# Side-chain replacements in a nanobody against LGG-2

The target was LGG-2, an Atg8-family autophagy protein from Caenorhabditis elegans: MSGNRGGSYISGIVPSFKERRPFHERQKDVEEIRSQQPNKVPVIIERFDGERSLPLMDRCKFLVPEHITVAELMSIVRRRLQLHPQQAFFLLVNERSMVSNSMSMSNLYSQERDPDGFVYMVYTSQPAFG

The starting binder was a nanobody (VHH): EVQLVESGGGLVQPGGSLRLSCAASGFLFSFYGMSWVRQAPGKGLEWVAVINYDGSRTDYVDSVKGRFTISRDNAKKSLYLQMNSLRAEDTAVYYCARNRRATLPSSVEAVDVRGQGTLVTVSS

Backbone model:
């Protein structure tokens, strides 16, 4: 079923993961993931929808080892996007930028997980001053 | 806590002008599209105008095009609505509203947070 019809059509805007998948389905996704891979953190990483210079990734759902840091995750995403080392890149968690680069993904999960069980992140080239 | 505080409403004669302001706090203002929505007495909520996160694109409901101008100042975390050539039909409570997205859409359904509103009354 191609579910994107006139009701979700807004000139050139692609629905986010939360808009495409109902809460109950997202929750079931996390339950299955956590039961099969308990040492991984389920993360949704999406591009800021106003972004003009950073490329889009081919997927938004990632399983991240719980022991790596936010800094290491940022490096992985930069590499996946093939970013020049000097390109501006900021990663927001839960619409905020205030996450320590040294924080482990397991600590991030305990502090920032959504009610559905995912951690939501957005990447952008514009600086975030909260 | 997200807060949107409107000001600038009042009583004005037809043909007059008003400028509405909205002070935003508690969120990354420059990452969100912003809207003005209004509710006339006894009516439902109507979308009026929208501006994208950096101010580069705007849109308006047809009935206000050419009369109203939406603008924003990201440094001051402020949203504005300049209303000219006001008509009796513009009488409403006007709400400052944050959109879920950085870019347009032009609808009430795009709004996730709104303020308490400011009353605009246009009468002779």
């Amino acid at each position: 079923m191609s579910g994107n019809r006139g009701g979700s059509y807004i000139s050139g805007i692609v629905p986010s993961f939360k808009e495409r998948r109902p809460f109950h389905e997202r929750q079931k996704d996390v339950e299955e993931i956590r039961s099969q891979q308990p040492n991984k953190v389920p993360v949704i990483i999406e591009r800021f929808d106003g972004e003009r210079s950073l490329p889009l990734m081919d997927r938004c759902k990632f399983l991240v080892p719980e022991h790596i840091t936010v800094a290491e995750l940022m490096s992985i995403v930069r590499r996946r996007l093939q970013l020049h080392p000097q390109q501006a890149f900021f990663l927001l968690v839960n619409e905020r930028s205030m996450v320590s680069n040294s924080m482990s993904m397991s600590n991030l999960y305990s502090q920032e997980r959504d009610p559905d069980g995912f951690v939501y992140m957005v990447y952008t080239s514009q600086p975030a001053f909260g | 806590e997200v807060q949107l505080v409107e000001s600038g409403g009042g009583l004005v004669q037809p043909g007059g002008s008003l400028r509405l302001s909205c002070a935003a706090s508690g969120f990354l203002f420059s990452f969100y599209g912003m809207s003005w929505v209004r509710q006339a007495p006894g009516k439902g909520l109507e979308w009026v105008a929208v501006i994208n996160y950096d101010g580069s694109r705007t849109d308006y409901v047809d009935s206000v095009k050419g009369r109203f101008t939406i603008s924003r100042d990201n440094a001051k975390k402020s949203l504005y609505l300049q209303m000219n050539s006001l008509r009796a039909e513009d009488t409403a409570v006007y709400y400052c509203a944050r959109n879920r997205r950085a870019t347009l859409p032009s609808s009430v359904e795009a709004v996730d947070v709104r303020g308490q509103g400011t009353l605009v009354t246009v009468s002779s």

Residues are numbered sequentially along each chain, without an antibody numbering scheme. All structures and outcomes described here were computed predictions, and none was measured experimentally.

The site consisted mostly of target loops. From the binder's CDR1, F31 sat among target F48, L92 and the C-terminal segment, while L28 lay against target R96, Y32 hydrogen-bonded to target E95, and S30 made a backbone hydrogen bond with target Q126. In CDR2, Y53 rested on target F48 and G50, and D54 formed a salt bridge with target R52. In CDR3, A102 met target F48 and D49, while R101 paired with target E19 and D49 and bonded to the backbone of target V14.

Each design was made from, and compared with, the best sequence so far, called the template.

## 1. Y53F

Binder Y53, in CDR2, lay against target F48 and G50 and hydrogen-bonded to the G50 backbone. Phenylalanine kept the ring and removed the hydroxyl.

Predicted affinity following Y53F turned out lower, and the starting sequence remained the template. The complex could not be modelled reliably, so there were no new contacts to inspect. The hydrogen bond may have helped to position this particular version of the binder.

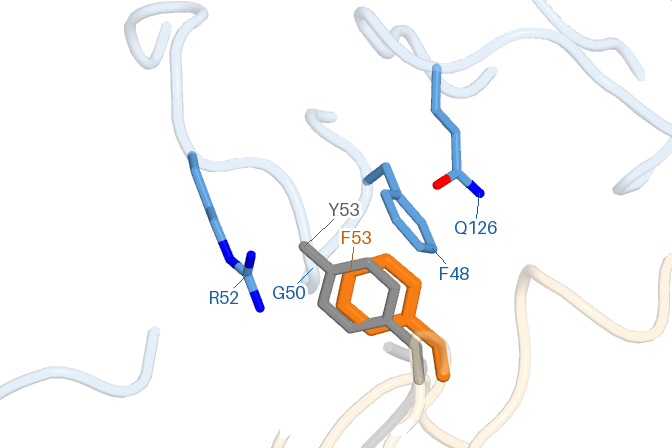
Y53F beside target F48, G50, R52 and Q126, with the old side chain in gray, the new one in orange and target residues in blue. The close-ups each come from a single predicted structure, whose polar contacts are dashed; only those that persist from model to model count as bonds in the text.

## 2. P105E

Binder P105, in CDR3, had no consistent contact with the target. Glutamate introduced a negative charge and released proline's restraint on the backbone.

For binding to the target, P105E was predicted to be detrimental, and it was not kept. Again no dependable binding geometry emerged. A looser loop could have been costly in this background, but there were no contacts to support that reading.

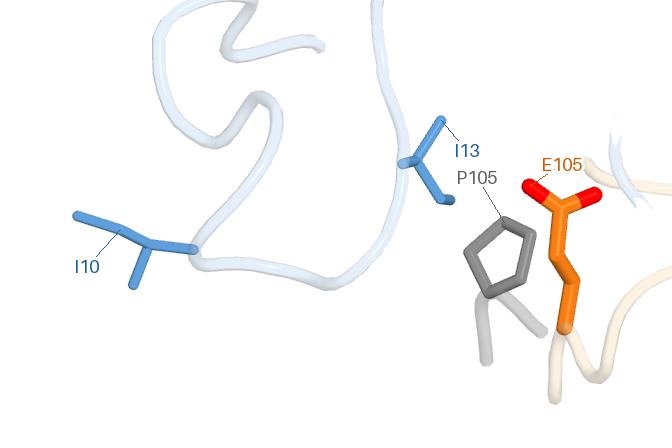
The binder's P105E replacement, shown with target I10 and I13.

## 3. Y32K

Binder Y32, in CDR1, hydrogen-bonded to target E95. The replacement exchanged its neutral ring for a flexible, positively charged side chain.

The computed binding outcome for Y32K, relative to the template, was a gain, and this design became the template. K32 formed a salt bridge with target E95. The likely advantage was that lysine could still donate a hydrogen bond to the carboxylate while also complementing its charge.

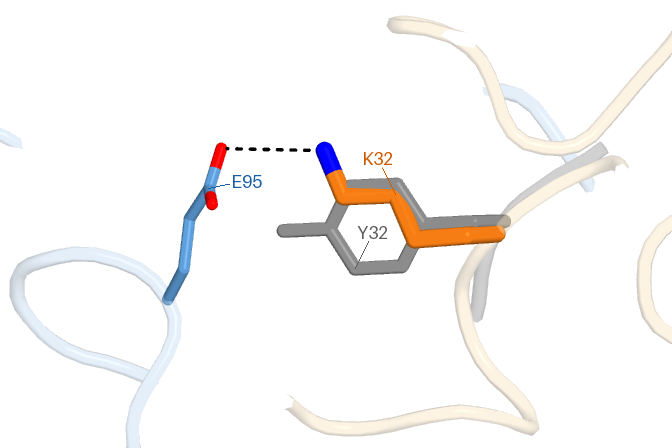
Y32K in the binder, with target E95.

## 4. P105E

With K32 in place, binder P105 only grazed target I13. It was again replaced with glutamate.

Modelled affinity following P105E turned out higher, and the replacement was carried forward. E105 lay against target I10, presumably through its methylene groups, and had no salt bridge to the target. Only Y32K distinguished this design from design 2, so the effect at position 105 depended on a residue in another loop. Perhaps a better-anchored CDR1 let a more flexible CDR3 settle against the target's N-terminal segment.

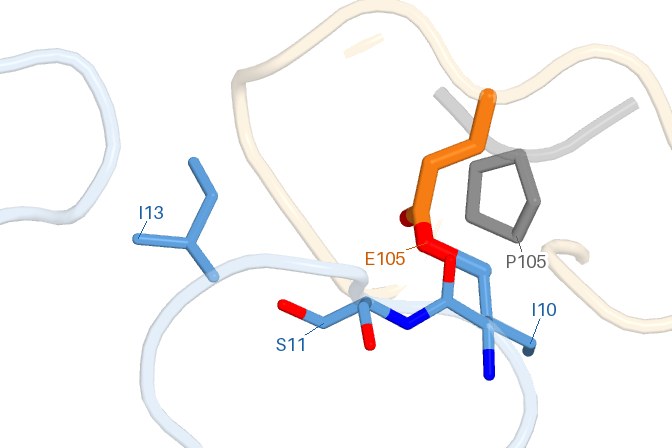
P105E in the binder, with target I10, S11 and I13.

## 5. E105Y

Binder E105 rested on target I10. Tyrosine removed the charge and offered a broad aromatic surface.

For predicted binding, E105Y was essentially neutral, so the template kept glutamate. Y105 touched both I10 and I13 of the target. A ring is a reasonable partner for isoleucines, but the wider contact brought no evident benefit.

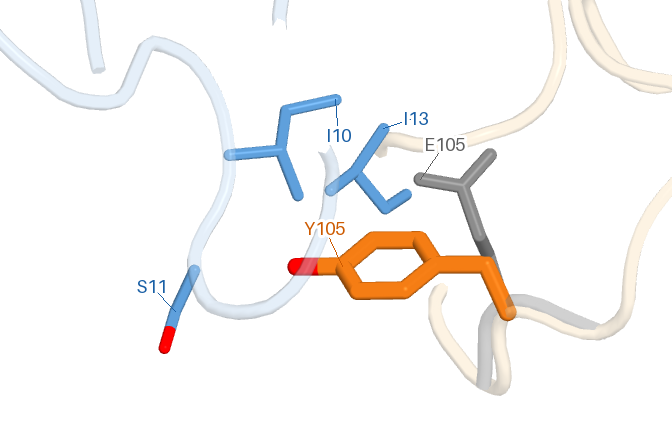
The binder's E105Y replacement alongside target I10, S11 and I13.

## 6. E109R

Binder E109, farther along CDR3, made no persistent contact with the target. Arginine reversed its charge.

Against the template, the predicted binding outcome for E109R was a slight gain, and the replacement was retained. R109 had no regular partner on the target either, so the contacts did not explain the difference. An effect on loop conformation or longer-range electrostatics was possible.

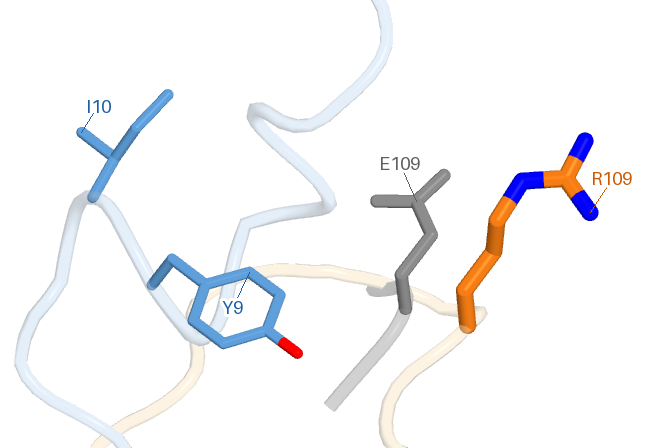
E109R in the binder, shown with target Y9 and I10.

## 7. Y53F

The template now carried Y32K, P105E and E109R. Its Y53 touched target F48, G50 and Q126 and still hydrogen-bonded to the G50 backbone. Phenylalanine again removed the hydroxyl.

Computed affinity following Y53F turned out higher this time, and F53 entered the template. The ring gave up the hydrogen bond, kept its packing partners and also reached target R52. With the rest of the interface altered, the hydroxyl may have become dispensable, letting a shorter side chain seat more comfortably. The reversal from design 1 could not be assigned to any one of the intervening replacements.

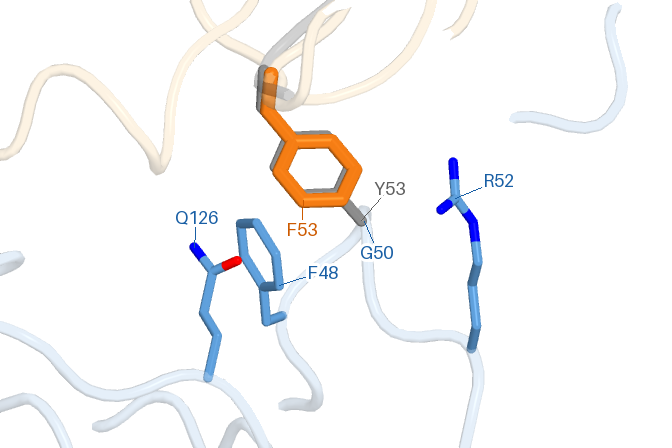
The binder's Y53F replacement among target F48, G50, R52 and Q126.

## 8. K32Y

Binder K32 formed a salt bridge with target E95. This design restored the original tyrosine.

For binding to the target, K32Y was predicted to be strongly detrimental, and lysine stayed. Y32 returned to a neutral hydrogen bond with target E95. Elsewhere, binder L28, F31 and F53 lost contact with target L92, P127 and R52, respectively, while binder L28 picked up target E95 and binder K77 met target G130. These shifts suggested that the salt bridge also helped to hold the neighbouring packing in register.

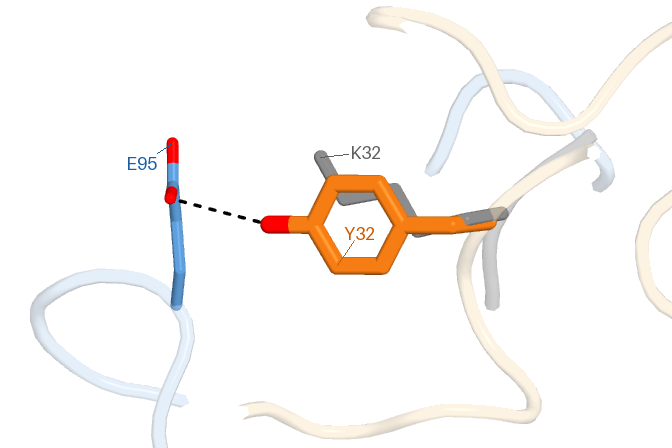
K32Y in the binder, with target E95.

## 9. E105Y

In the current template, binder E105 lay against target I13. Tyrosine was introduced again, now alongside R109 and F53.

The modelled binding outcome for E105Y was a loss relative to the template, which kept E105. Y105 found no stable contact with the target, and binder F53 parted from target R52. New interactions did not compensate: binder R101 bonded to the target G12 backbone and paired with target D49, and binder K77 touched target G130. Unlike in design 5, the ring failed to engage the isoleucines, possibly because CDR3 sat differently in this background.

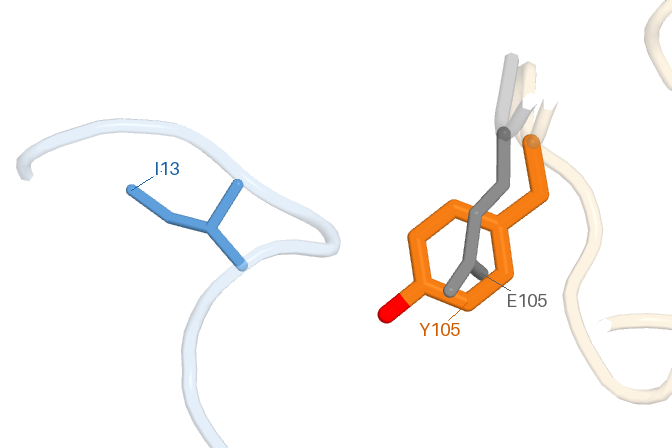
The binder's E105Y replacement, shown with target I13.

## 10. F31V

Binder F31, in CDR1, was surrounded by target F48, L92, T124, Q126, P127 and A128. Valine kept the position hydrophobic with a much smaller, branched side chain.

Predicted affinity following F31V turned out far lower, and the template was unchanged. The binder could no longer be placed on the target with confidence. Valine was probably too short to span the surface covered by the ring, which pointed to F31 as a central anchor.

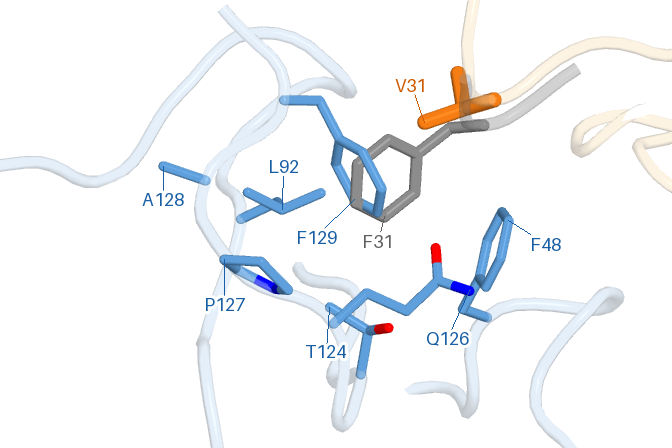
F31V in the binder, with target F48, L92, T124, Q126, P127, A128 and F129.

## 11. L28I

Binder L28, also in CDR1, leaned on target L92 and R96. Isoleucine preserved its size but moved the branch point next to the backbone.

For modelled binding, L28I was severely detrimental, and leucine was kept. I28 still touched target R96 but exchanged L92 for E95 and A128. Binder S30 lost its backbone hydrogen bond with target Q126, and binder F31 lost its packing against target Q126 and P127. The altered branching apparently disturbed the fit of CDR1 along the target's C-terminal segment.

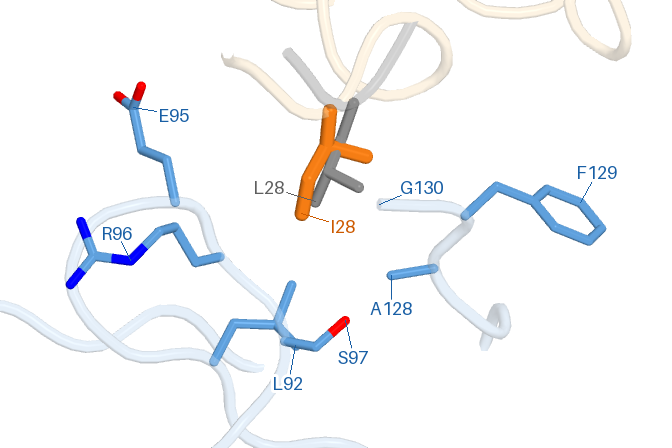
The binder's L28I replacement, with target L92, E95, R96, S97, A128, F129 and G130.

## 12. F53H

Binder F53 contacted target F48, G50, R52 and Q126. Histidine supplied a smaller, polar ring.

The predicted binding outcome for F53H was a wash, and the template retained phenylalanine. H53 stayed against target F48 and G50 and hydrogen-bonded to Q126, but no longer reached R52. Binder S30 also gained a hydrogen bond to target Q126, and binder L28 touched target E95. The new polar interactions may have roughly offset the reduced packing.

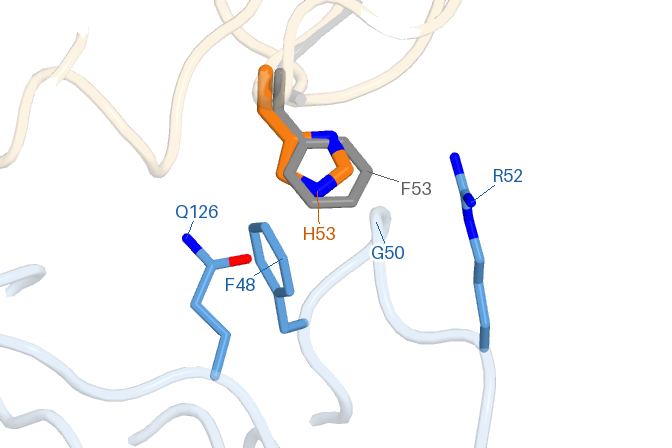
F53H in the binder, among target F48, G50, R52 and Q126.

## 13. A102S

Binder A102, in CDR3, sat against target F48 and made a backbone hydrogen bond with target D49. Serine added a hydroxyl.

Computed affinity following A102S turned out much lower, so alanine remained. S102 preserved those interactions and added hydrogen bonds to target D49 and the G50 backbone, while binder L28 gained contact with target E95 and G130. However, binder S56 lost its hydrogen bond to target R52, and binder K65 came near the similarly charged target R5.

The local contacts alone did not explain so large a loss. Stripping water from a hydroxyl beside target F48, or shifting the binder to accommodate it, may have cost more than the new bonds returned.

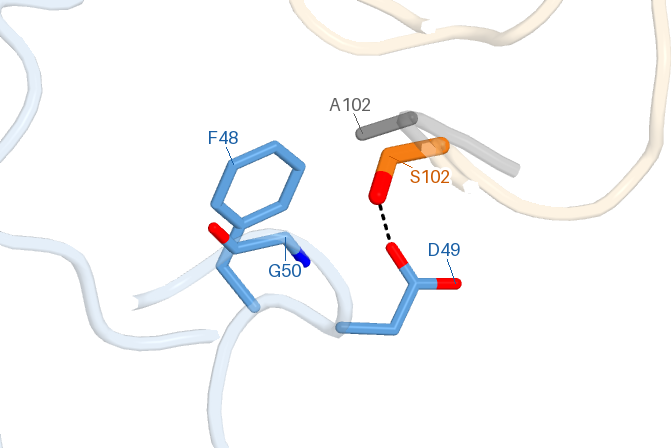
The binder's A102S replacement beside target F48, D49 and G50.

## 14. K32F

Binder K32, the salt-bridge partner of target E95, was replaced with phenylalanine, whose side chain has neither a charge nor a hydroxyl.

For binding to the target, K32F was predicted to be detrimental, and it was not adopted. F32 and binder L28 both lay against target E95, which now paired with binder R98. Binder F31 lost target P127, binder F53 and S56 both lost target R52, and binder R57 brought its positive charge close to that same arginine. Together with the tyrosine designs, this suggested that the positive charge was useful specifically at position 32, since a salt bridge from elsewhere did not restore the interface.

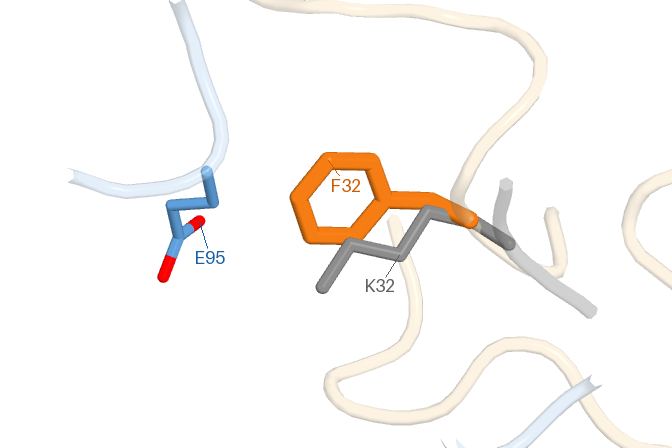
K32F in the binder, with target E95.

## The final design and what the target favored

The best sequence was design 7, carrying Y32K, Y53F, P105E and E109R: EVQLVESGGGLVQPGGSLRLSCAASGFLFSFKGMSWVRQAPGKGLEWVAVINFDGSRTDYVDSVKGRFTISRDNAKKSLYLQMNSLRAEDTAVYYCARNRRATLESSVRAVDVRGQGTLVTVSS

Its predicted binding was far better than that of the starting nanobody, although confidence in the modelled interface was only moderate.

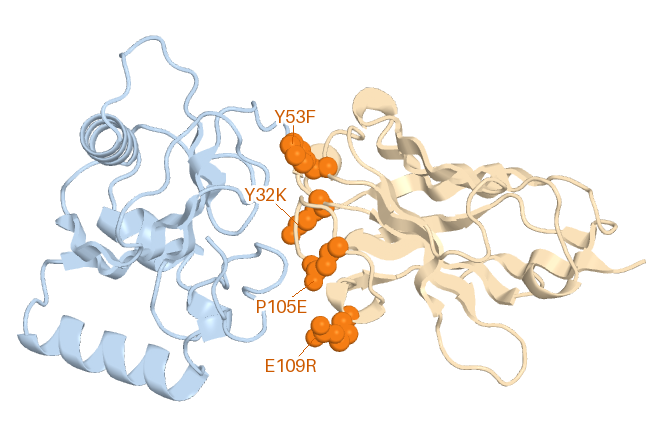
The final complex, with the target in pale blue, the binder in pale orange and side chains that differ from the start as orange spheres.

The predictions favored a closely fitted CDR1 on the binder: leucine at 28 against target L92 and R96, a large aromatic ring at 31 among target F48, L92 and the C-terminal segment, and lysine at 32 opposite target E95. Beside target F48, they favored alanine at binder 102 and, once the other replacements were present, phenylalanine at binder 53, with histidine about as good. Binder D54 and S56 engaged target R52, and binder R101 engaged target I13, V14 and E19, but these binder positions were never varied.

Preferences farther along CDR3 were less firm. Glutamate at binder 105 helped only after Y32K, tyrosine there was neutral or harmful, and arginine at binder 109 gave a small, unexplained advantage.

The predictions argued against valine at binder 31, isoleucine at 28, a neutral ring at 32 and a hydroxyl at 102, even where such a replacement added contacts. They also favored revisiting replacements as the template changed, since Y53F and P105E each lowered predicted binding in the starting nanobody and raised it later.